Designing a minibinder against bacterial 6-carboxy-5,6,7,8-tetrahydropterin synthase

This site on 6-carboxy-5,6,7,8-tetrahydropterin synthase posed a problem of mixed chemistry. Small alanines and exposed backbone lay among histidines, a leucine, a tyrosine and several carboxylates, so a binder had to cover nonpolar surface while satisfying the polar groups around it. Every structure and binding effect described here was computed, and none was measured.

Target sequence: MPYELKIETAFAAAHNLLNYCGQCENLHGHNWKIEIYVQGSELDKSGMLIDFKILKDHTNTILDVLDHTYLNELPIFTDKSPSSELIAEYIFIELEKMLSELPVQVKKIVAWESEKAAASFFR

Starting binder, 66 residues: KMKILKQKEGKNSIFILGKDKDGEEFLMLILKEGDKYKVGQFDKDSNTVLDATYDKEELIEFLKSL

Predicted complex (target, then binder):
Amino acid sequence: MPYELKIETAFAAAHNLLNYCGQCENLHGHNWKIEIYVQGSELDKSGMLIDFKILKDHTNTILDVLDHTYLNELPIFTDKSPSSELIAEYIFIELEKMLSELPVQVKKIVAWESEKAAASFFR
Amino acid sequence: KMKILKQKEGKNSIFILGKDKDGEEFLMLILKEGDKYKVGQFDKDSNTVLDATYDKEELIEFLKSL
Repeated sequence: MPYELKIETAFAAAHNLLNYCGQCENLHGHNWKIEIYVQGSELDKSGMLIDFKILKDHTNTILDVLDHTYLNELPIFTDKSPSSELIAEYIFIELEKMLSELPVQVKKIVAWESEKAAASFFR
Repeated sequence: KMKILKQKEGKNSIFILGKDKDGEEFLMLILKEGDKYKVGQFDKDSNTVLDATYDKEELIEFLKSL
């Protein structure tokens, strides 16, 4: 697919990760930076794969669920450790649903929990 | 004196975006666990500034100190 678009956004949240014994680790709060990569082959009449405003609005709708929350109490993370890996996966799957009617595919989601550490999800 | 910029209530939590007296942003989570309250405060670089567990009276005193 010859075209790729990237946007960056962020959300703030807190979480505990579970240790090997199923016990919560200490509370951690992060400003996650999220990179979204989409790809495709077909441009619209204006020469766009997708309007950046539309992509940003869809992304923000997904992030509003996560933003300013304690992630462990969200139903989407029931019985799961809300790691950066699972955050990236959640965003990927939800964005795929929102873009399903458009000739564009989600390529990769990257969730940076700090300036030097990130997790990605891609197919 | 701290300023609260935004807060959001969850099922057992309150998440706060604030500014300290020096104008620096911070994140704070107050999480209710049984009769206790866990409080985490994090700076803009995600460093833990506070990680405490309070009973109700201790939480009230902490909040008054802000």

The binder began with its strands laid across the target's Ala12 to Ala14, Leu27 and His68 to Tyr70, flanked by polar contacts to Asp64, Asp67, Glu73 and Gly29. Each design was made from, and compared with, the best so far, called the incumbent.

1. G40V added a side chain in the binder's fourth strand, where glycine had only grazed the target's Leu27. The substitution was predicted to improve binding, and this design became the incumbent. Val40 packed against that leucine, probably filling a gap with a residue well suited to strands. Nearby, the binder's Phe42 shifted from the target's Leu27 and His28 toward His30, and the backbone of binder residues 43 and 44 gained hydrogen bonds to the target's Asn31.

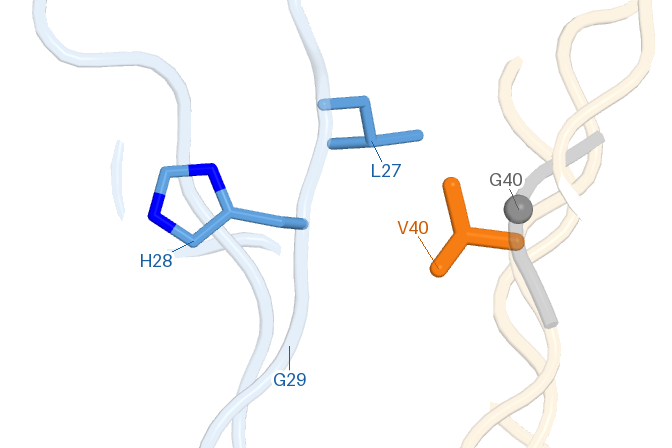
G40V is shown beside the target's Leu27, His28 and Gly29, with the old residue gray, the new one orange and the target blue. Here and below, any dashes link polar atoms that lie close in one sampled model; only those that persist from model to model count as bonds in the text.

2. K6L, K8H and G10A were made together. The binder's Lys6 had formed a salt bridge with the target's Asp67, Lys8 had hydrogen-bonded to the backbone of Asp64 and Asp67, and both had leaned on His68; Gly10 had just brushed Glu73. The design scored far below the incumbent and could not be placed reliably on the target. Losing the lysines' polar contacts was a plausible cause, although no substitution could be singled out.

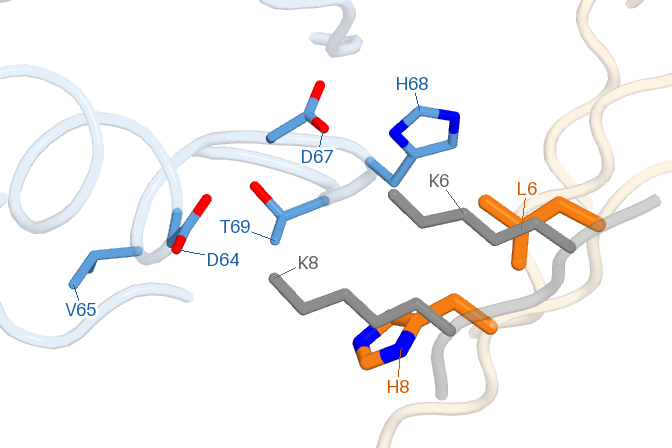
K8H and K6L are shown with the target's Asp64, Asp67, His68 and Thr69.

3. S46N enlarged a binder loop serine that by now hydrogen-bonded to the target's Asn31, including its backbone. It was computed to be strongly unfavorable. Asparagine kept those bonds and added packing on the target's His30, but the binder's Phe15, Leu29 and Phe42 lost contact with Ala12, Ala14 and His30, respectively. Despite gains elsewhere, the larger residue may have unsettled this incumbent's packing.

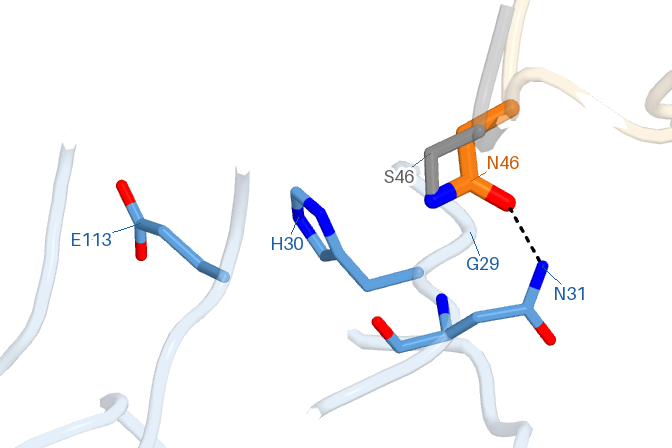
S46N is shown near the target's His30, Asn31 and Glu113.

4. D45H replaced a binder loop aspartate at the fringe of the target's Asn31. Predicted binding was essentially unchanged, and the incumbent stayed. Histidine made equally little contact, suggesting that this side chain contributed little to the interface.

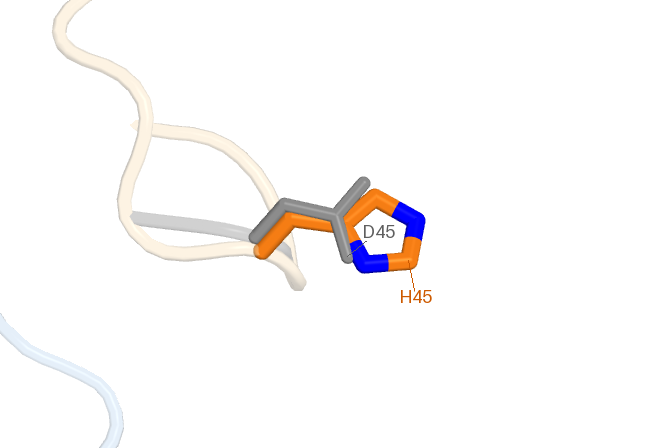
D45H is shown alone, with no target residue near enough to draw.

5. K6R exchanged the binder lysine that paired with the target's Asp67 and rested on His68. The design scored about level with the incumbent and was not kept. Arginine reproduced both interactions, so either long, positive side chain appeared to serve.

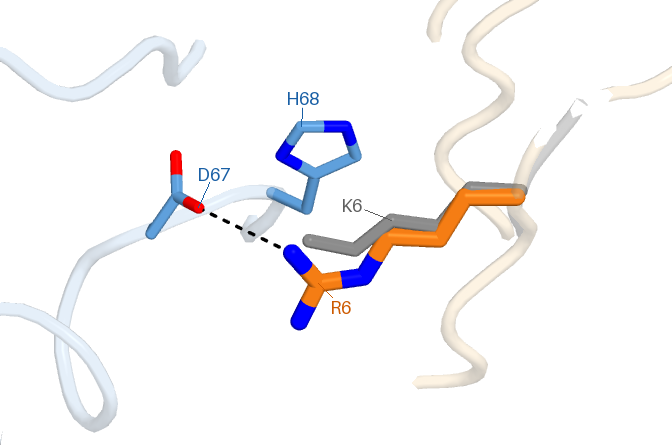
K6R is shown with the target's Asp67 and His68.

6. F15I, L17A and F42V shrank three binder side chains. Phe15 had covered the target's Ala12, Ala13, His68 and Thr69, Leu17 had skimmed His68, and Phe42 had lain on Gly29 and His30. Together they were predicted to impair binding severely. Ala17 packed on His68, but Ile15 no longer reached the alanines, Val42 lost His30, and the hydrogen bonding to Asn31 thinned. Reduced coverage was the likely cost, though the blame could not be apportioned.

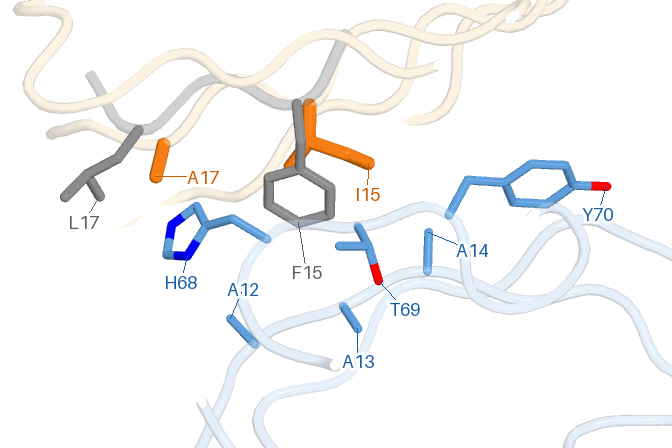
F15I and L17A are shown with the target's Ala12 to Ala14 and His68 to Tyr70.

7. L27G removed the side chain of the binder's own Leu27, which had packed on the target's Ala12. This design scored below the incumbent. Glycine made no lasting contact, and the binder also lost its Lys6 salt bridge and a hydrogen bond from Ser46. A cavity and a more flexible third strand might explain effects that spread so far.

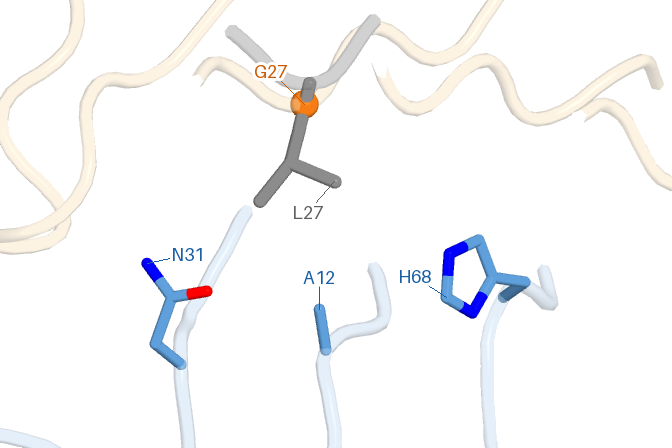
L27G is shown with the target's Ala12, Asn31 and His68.

8. L29K put a charge where the binder's leucine had nestled among the target's Ala14, Leu27 and Tyr70. The substitution was computed to be highly unfavorable, and no dependable bound arrangement emerged. That largely nonpolar patch presumably offered nothing to repay the cost of stripping water from a lysine.

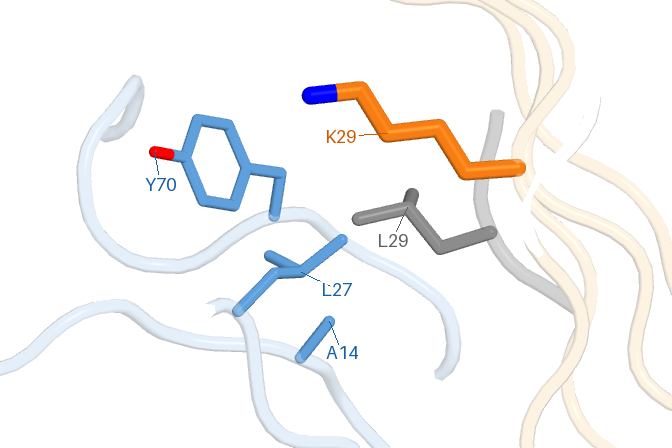
L29K is shown with the target's Ala14, Leu27 and Tyr70.

9. F15Y added a hydroxyl to the binder ring lying over the target's Ala12, Ala13, His68 and Thr69. The design scored well below the incumbent. Tyrosine lost Ala12 and gained no hydrogen bond to the target, while the binder's Leu27, Leu29 and Phe42 all changed their contacts. The hydroxyl probably found neither room nor a partner there.

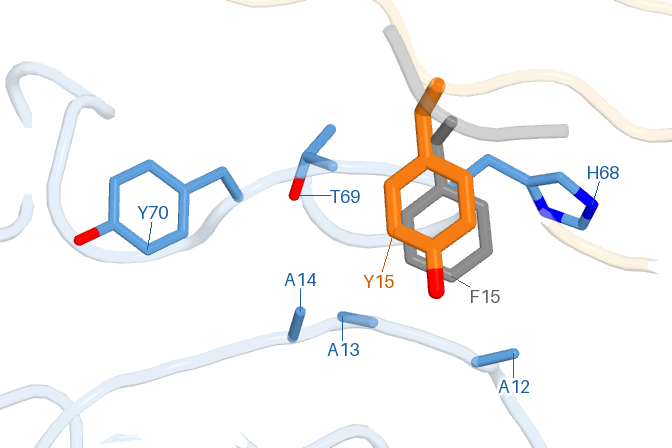
F15Y is shown with the target's Ala12 to Ala14 and His68 to Tyr70.

10. K8Q, K11I and V40S altered the binder's Lys8, which bonded to the target's Asp64 and Asp67 backbone; Lys11, whose own backbone bonded to Glu73; and Val40, which packed on the target's Leu27. The combination was predicted to impair binding greatly, leaving the binder's position uncertain. Any of the three could have contributed. As in design 2, replacing Lys8 coincided with loss of a defined complex, a suggestive pattern that fell short of proof.

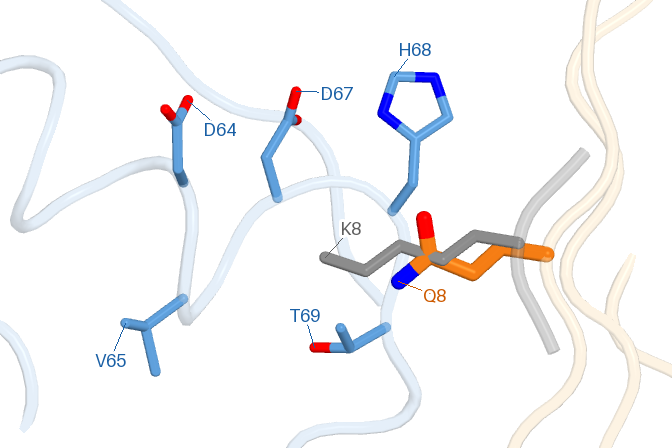
K8Q is shown with the target's Asp64, Asp67, His68 and Thr69.

11. G10S changed a binder loop glycine in glancing contact with the target's Glu73. It was computed to be markedly unfavorable. Serine touched Glu73 no more closely, and the neighboring Lys11 lost its backbone hydrogen bond to that glutamate. The loop may have needed a conformation that glycine adopts more easily than other residues.

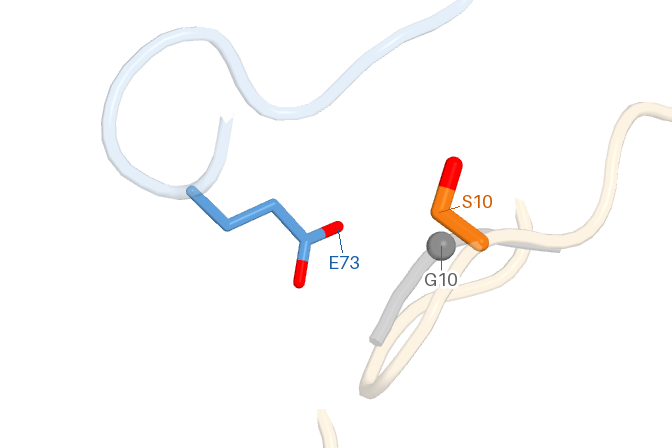
G10S is shown beside the target's Glu73.

12. V40M lengthened the binder side chain resting on the target's Leu27. The design fell far below the incumbent in predicted binding. Methionine still met the leucine, but the binder's Phe15 slid from the target's Ala12 to Ala14, which Leu29 no longer touched. The gap seemed to suit a compact branched residue, with a longer one displacing its neighbors.

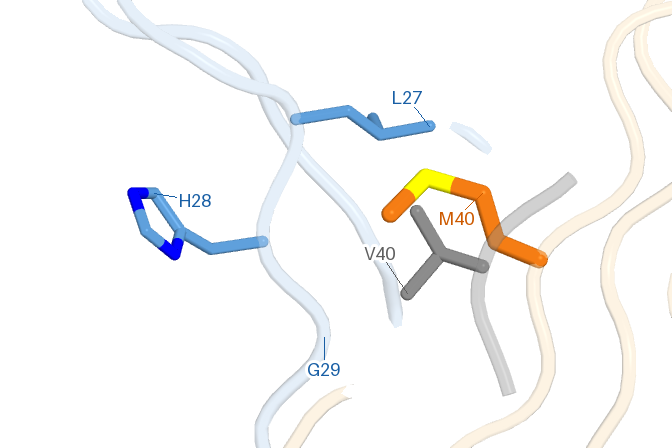
V40M is shown with the target's Leu27, His28 and Gly29.

13. K44R changed a binder loop residue that held the target's Asn31 through its backbone. The computed effect was neutral, and lysine was retained. Arginine preserved the hydrogen bond, as expected for an interaction that did not use the side chain.

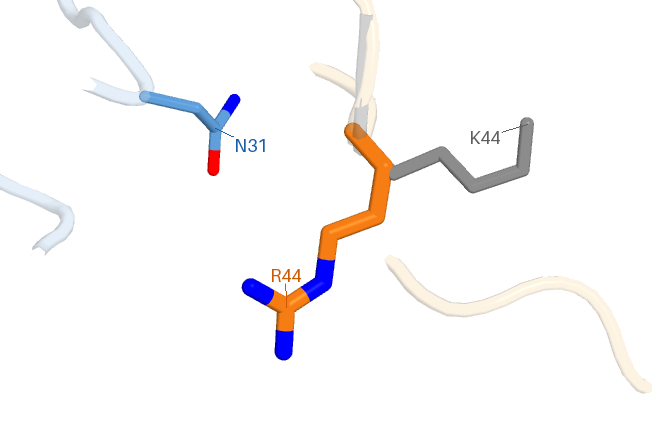
K44R is shown beside the target's Asn31.

14. F42W enlarged the binder ring lying on the target's Gly29 and His30. This was computed to be favorable, and the design became the incumbent. Tryptophan kept those contacts, extended onto Ala13 and Ala14, and hydrogen-bonded to Asn31. A broad indole with a polar NH plausibly matched this surface of small residues bordered by polar groups. The gain came even though the binder's Lys6 lost its salt bridge and its Leu27 left the target's Ala12.

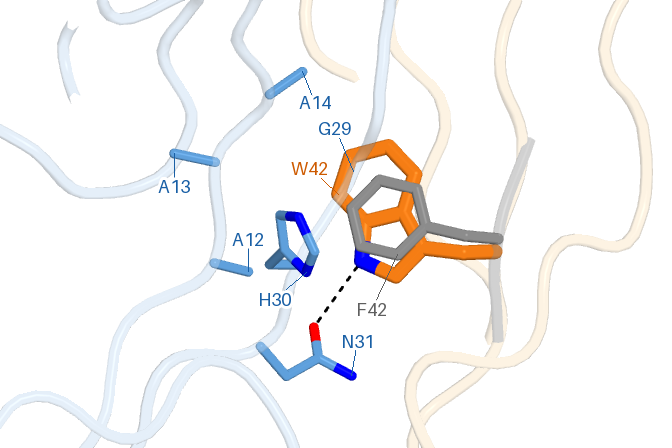
F42W is shown with the target's Ala12 to Ala14 and Gly29 to Asn31.

15. K6R, L17H and S46N were combined. The binder's Lys6 now barely reached the target's His68, Leu17 packed on that histidine, and Ser46 bonded to Asn31. The design scored above the incumbent and replaced it. Arg6 restored the salt bridge with Asp67, His17 added a hydrogen bond to His68, and Asn46 bonded to both Asn31 and the backbone of Glu113. Before Trp42 was present, K6R alone had been neutral and S46N strongly unfavorable, while L17H was never tried alone. The gain therefore belonged to the set, and may have depended on the new background.

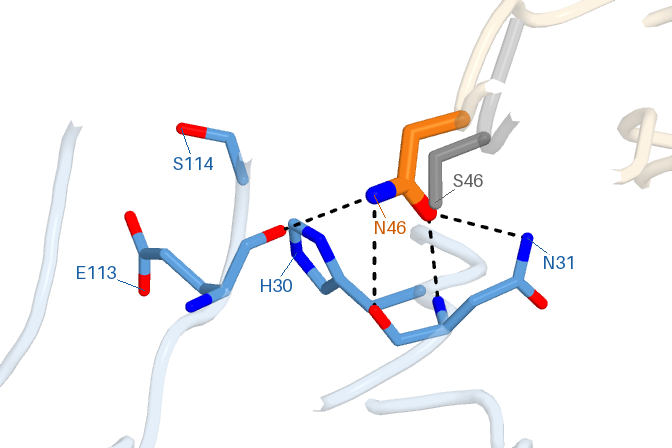
S46N is shown with the target's His30, Asn31, Glu113 and Ser114.

16. W42E put a carboxylate in place of the binder's indole, which had spanned the target's Ala13, Ala14, Gly29 and His30 and bonded to Asn31. It was predicted to impair binding sharply. Glutamate hydrogen-bonded to His28 and the Gly29 backbone but left the alanines, and binder residues 43 and 44 lost their hold on Asn31. The new polar contacts apparently could not replace broad aromatic packing.

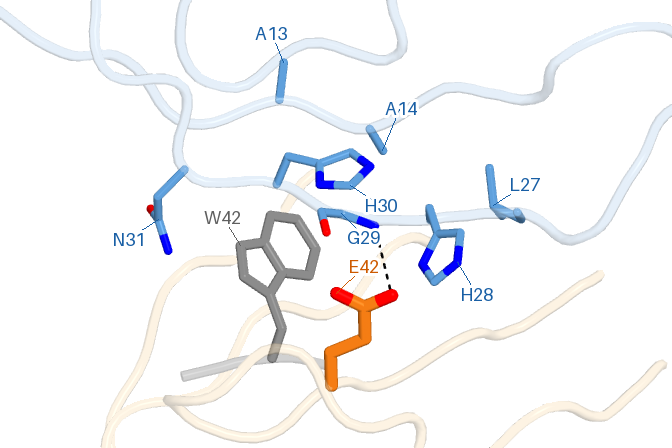
W42E is shown with the target's Ala13, Ala14 and Leu27 to Asn31.

17. S13K replaced the binder serine that hydrogen-bonded to the target's Glu73. The design scored far below the incumbent. Lysine formed a salt bridge with Glu73 and packed on Tyr70, but the backbone of the binder's Lys11 and Asn12 released the glutamate, and Lys8 lost its bond to Asp64. The long side chain probably disrupted a close-fitting hydrogen-bond network worth more than the new ion pair.

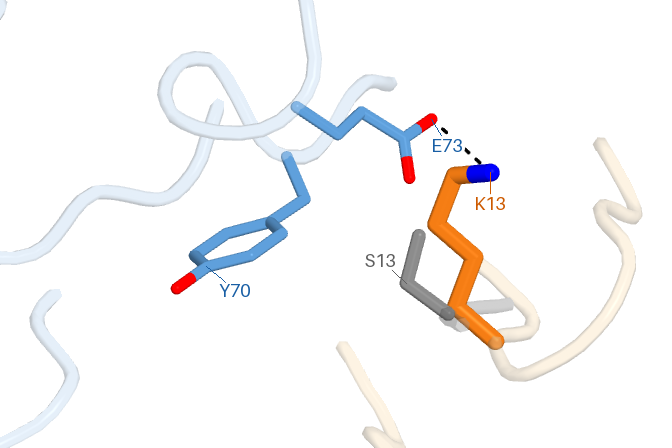
S13K is shown with the target's Tyr70 and Glu73.

Design 15 was the best overall, carrying K6R, L17H, G40V, F42W and S46N. It scored far above the starting binder, and its interface was predicted with confidence.

Final binder: KMKILRQKEGKNSIFIHGKDKDGEEFLMLILKEGDKYKVVQWDKDNNTVLDATYDKEELIEFLKSL

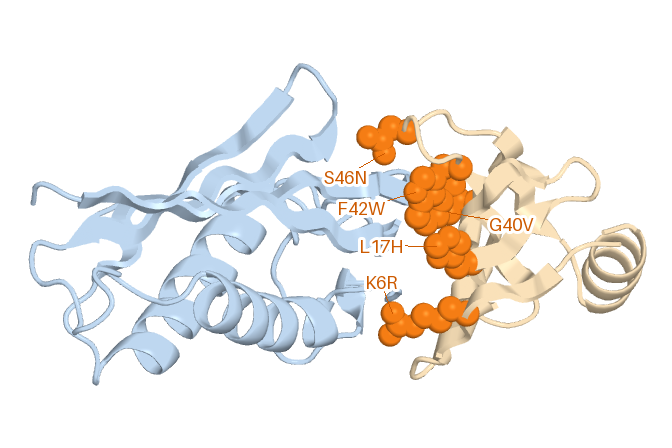
The final complex is shown with the target pale blue, the binder pale orange and the side chains that differ from the start as orange spheres.

The predictions favored a closely fitted nonpolar center: phenylalanine at binder position 15 over the target's Ala12 and Ala13, leucine at 29 against Ala14, Leu27 and Tyr70, valine at 40 on the target's Leu27, and tryptophan at 42 reaching from the alanines to Asn31. The binder's Leu27 was better kept than reduced to glycine, perhaps for structural support.

Around that center, they favored glycine at binder position 10 and serine at 13, which appeared to let the loop backbone hold the target's Glu73. Lysine or arginine at 6 suited Asp67, and Lys8 seemed worth preserving, though it was never changed alone. The binder's His17 and Asn46 were supported only together with Arg6, in the Trp42 background, while positions 44 and 45 tolerated the substitutions tried. The changes to avoid, by these predictions, were a charge at 29 or 42, a hydroxyl on the ring at 15, extra length at 40, and added bulk at 10 or 13, even where it offered a new salt bridge.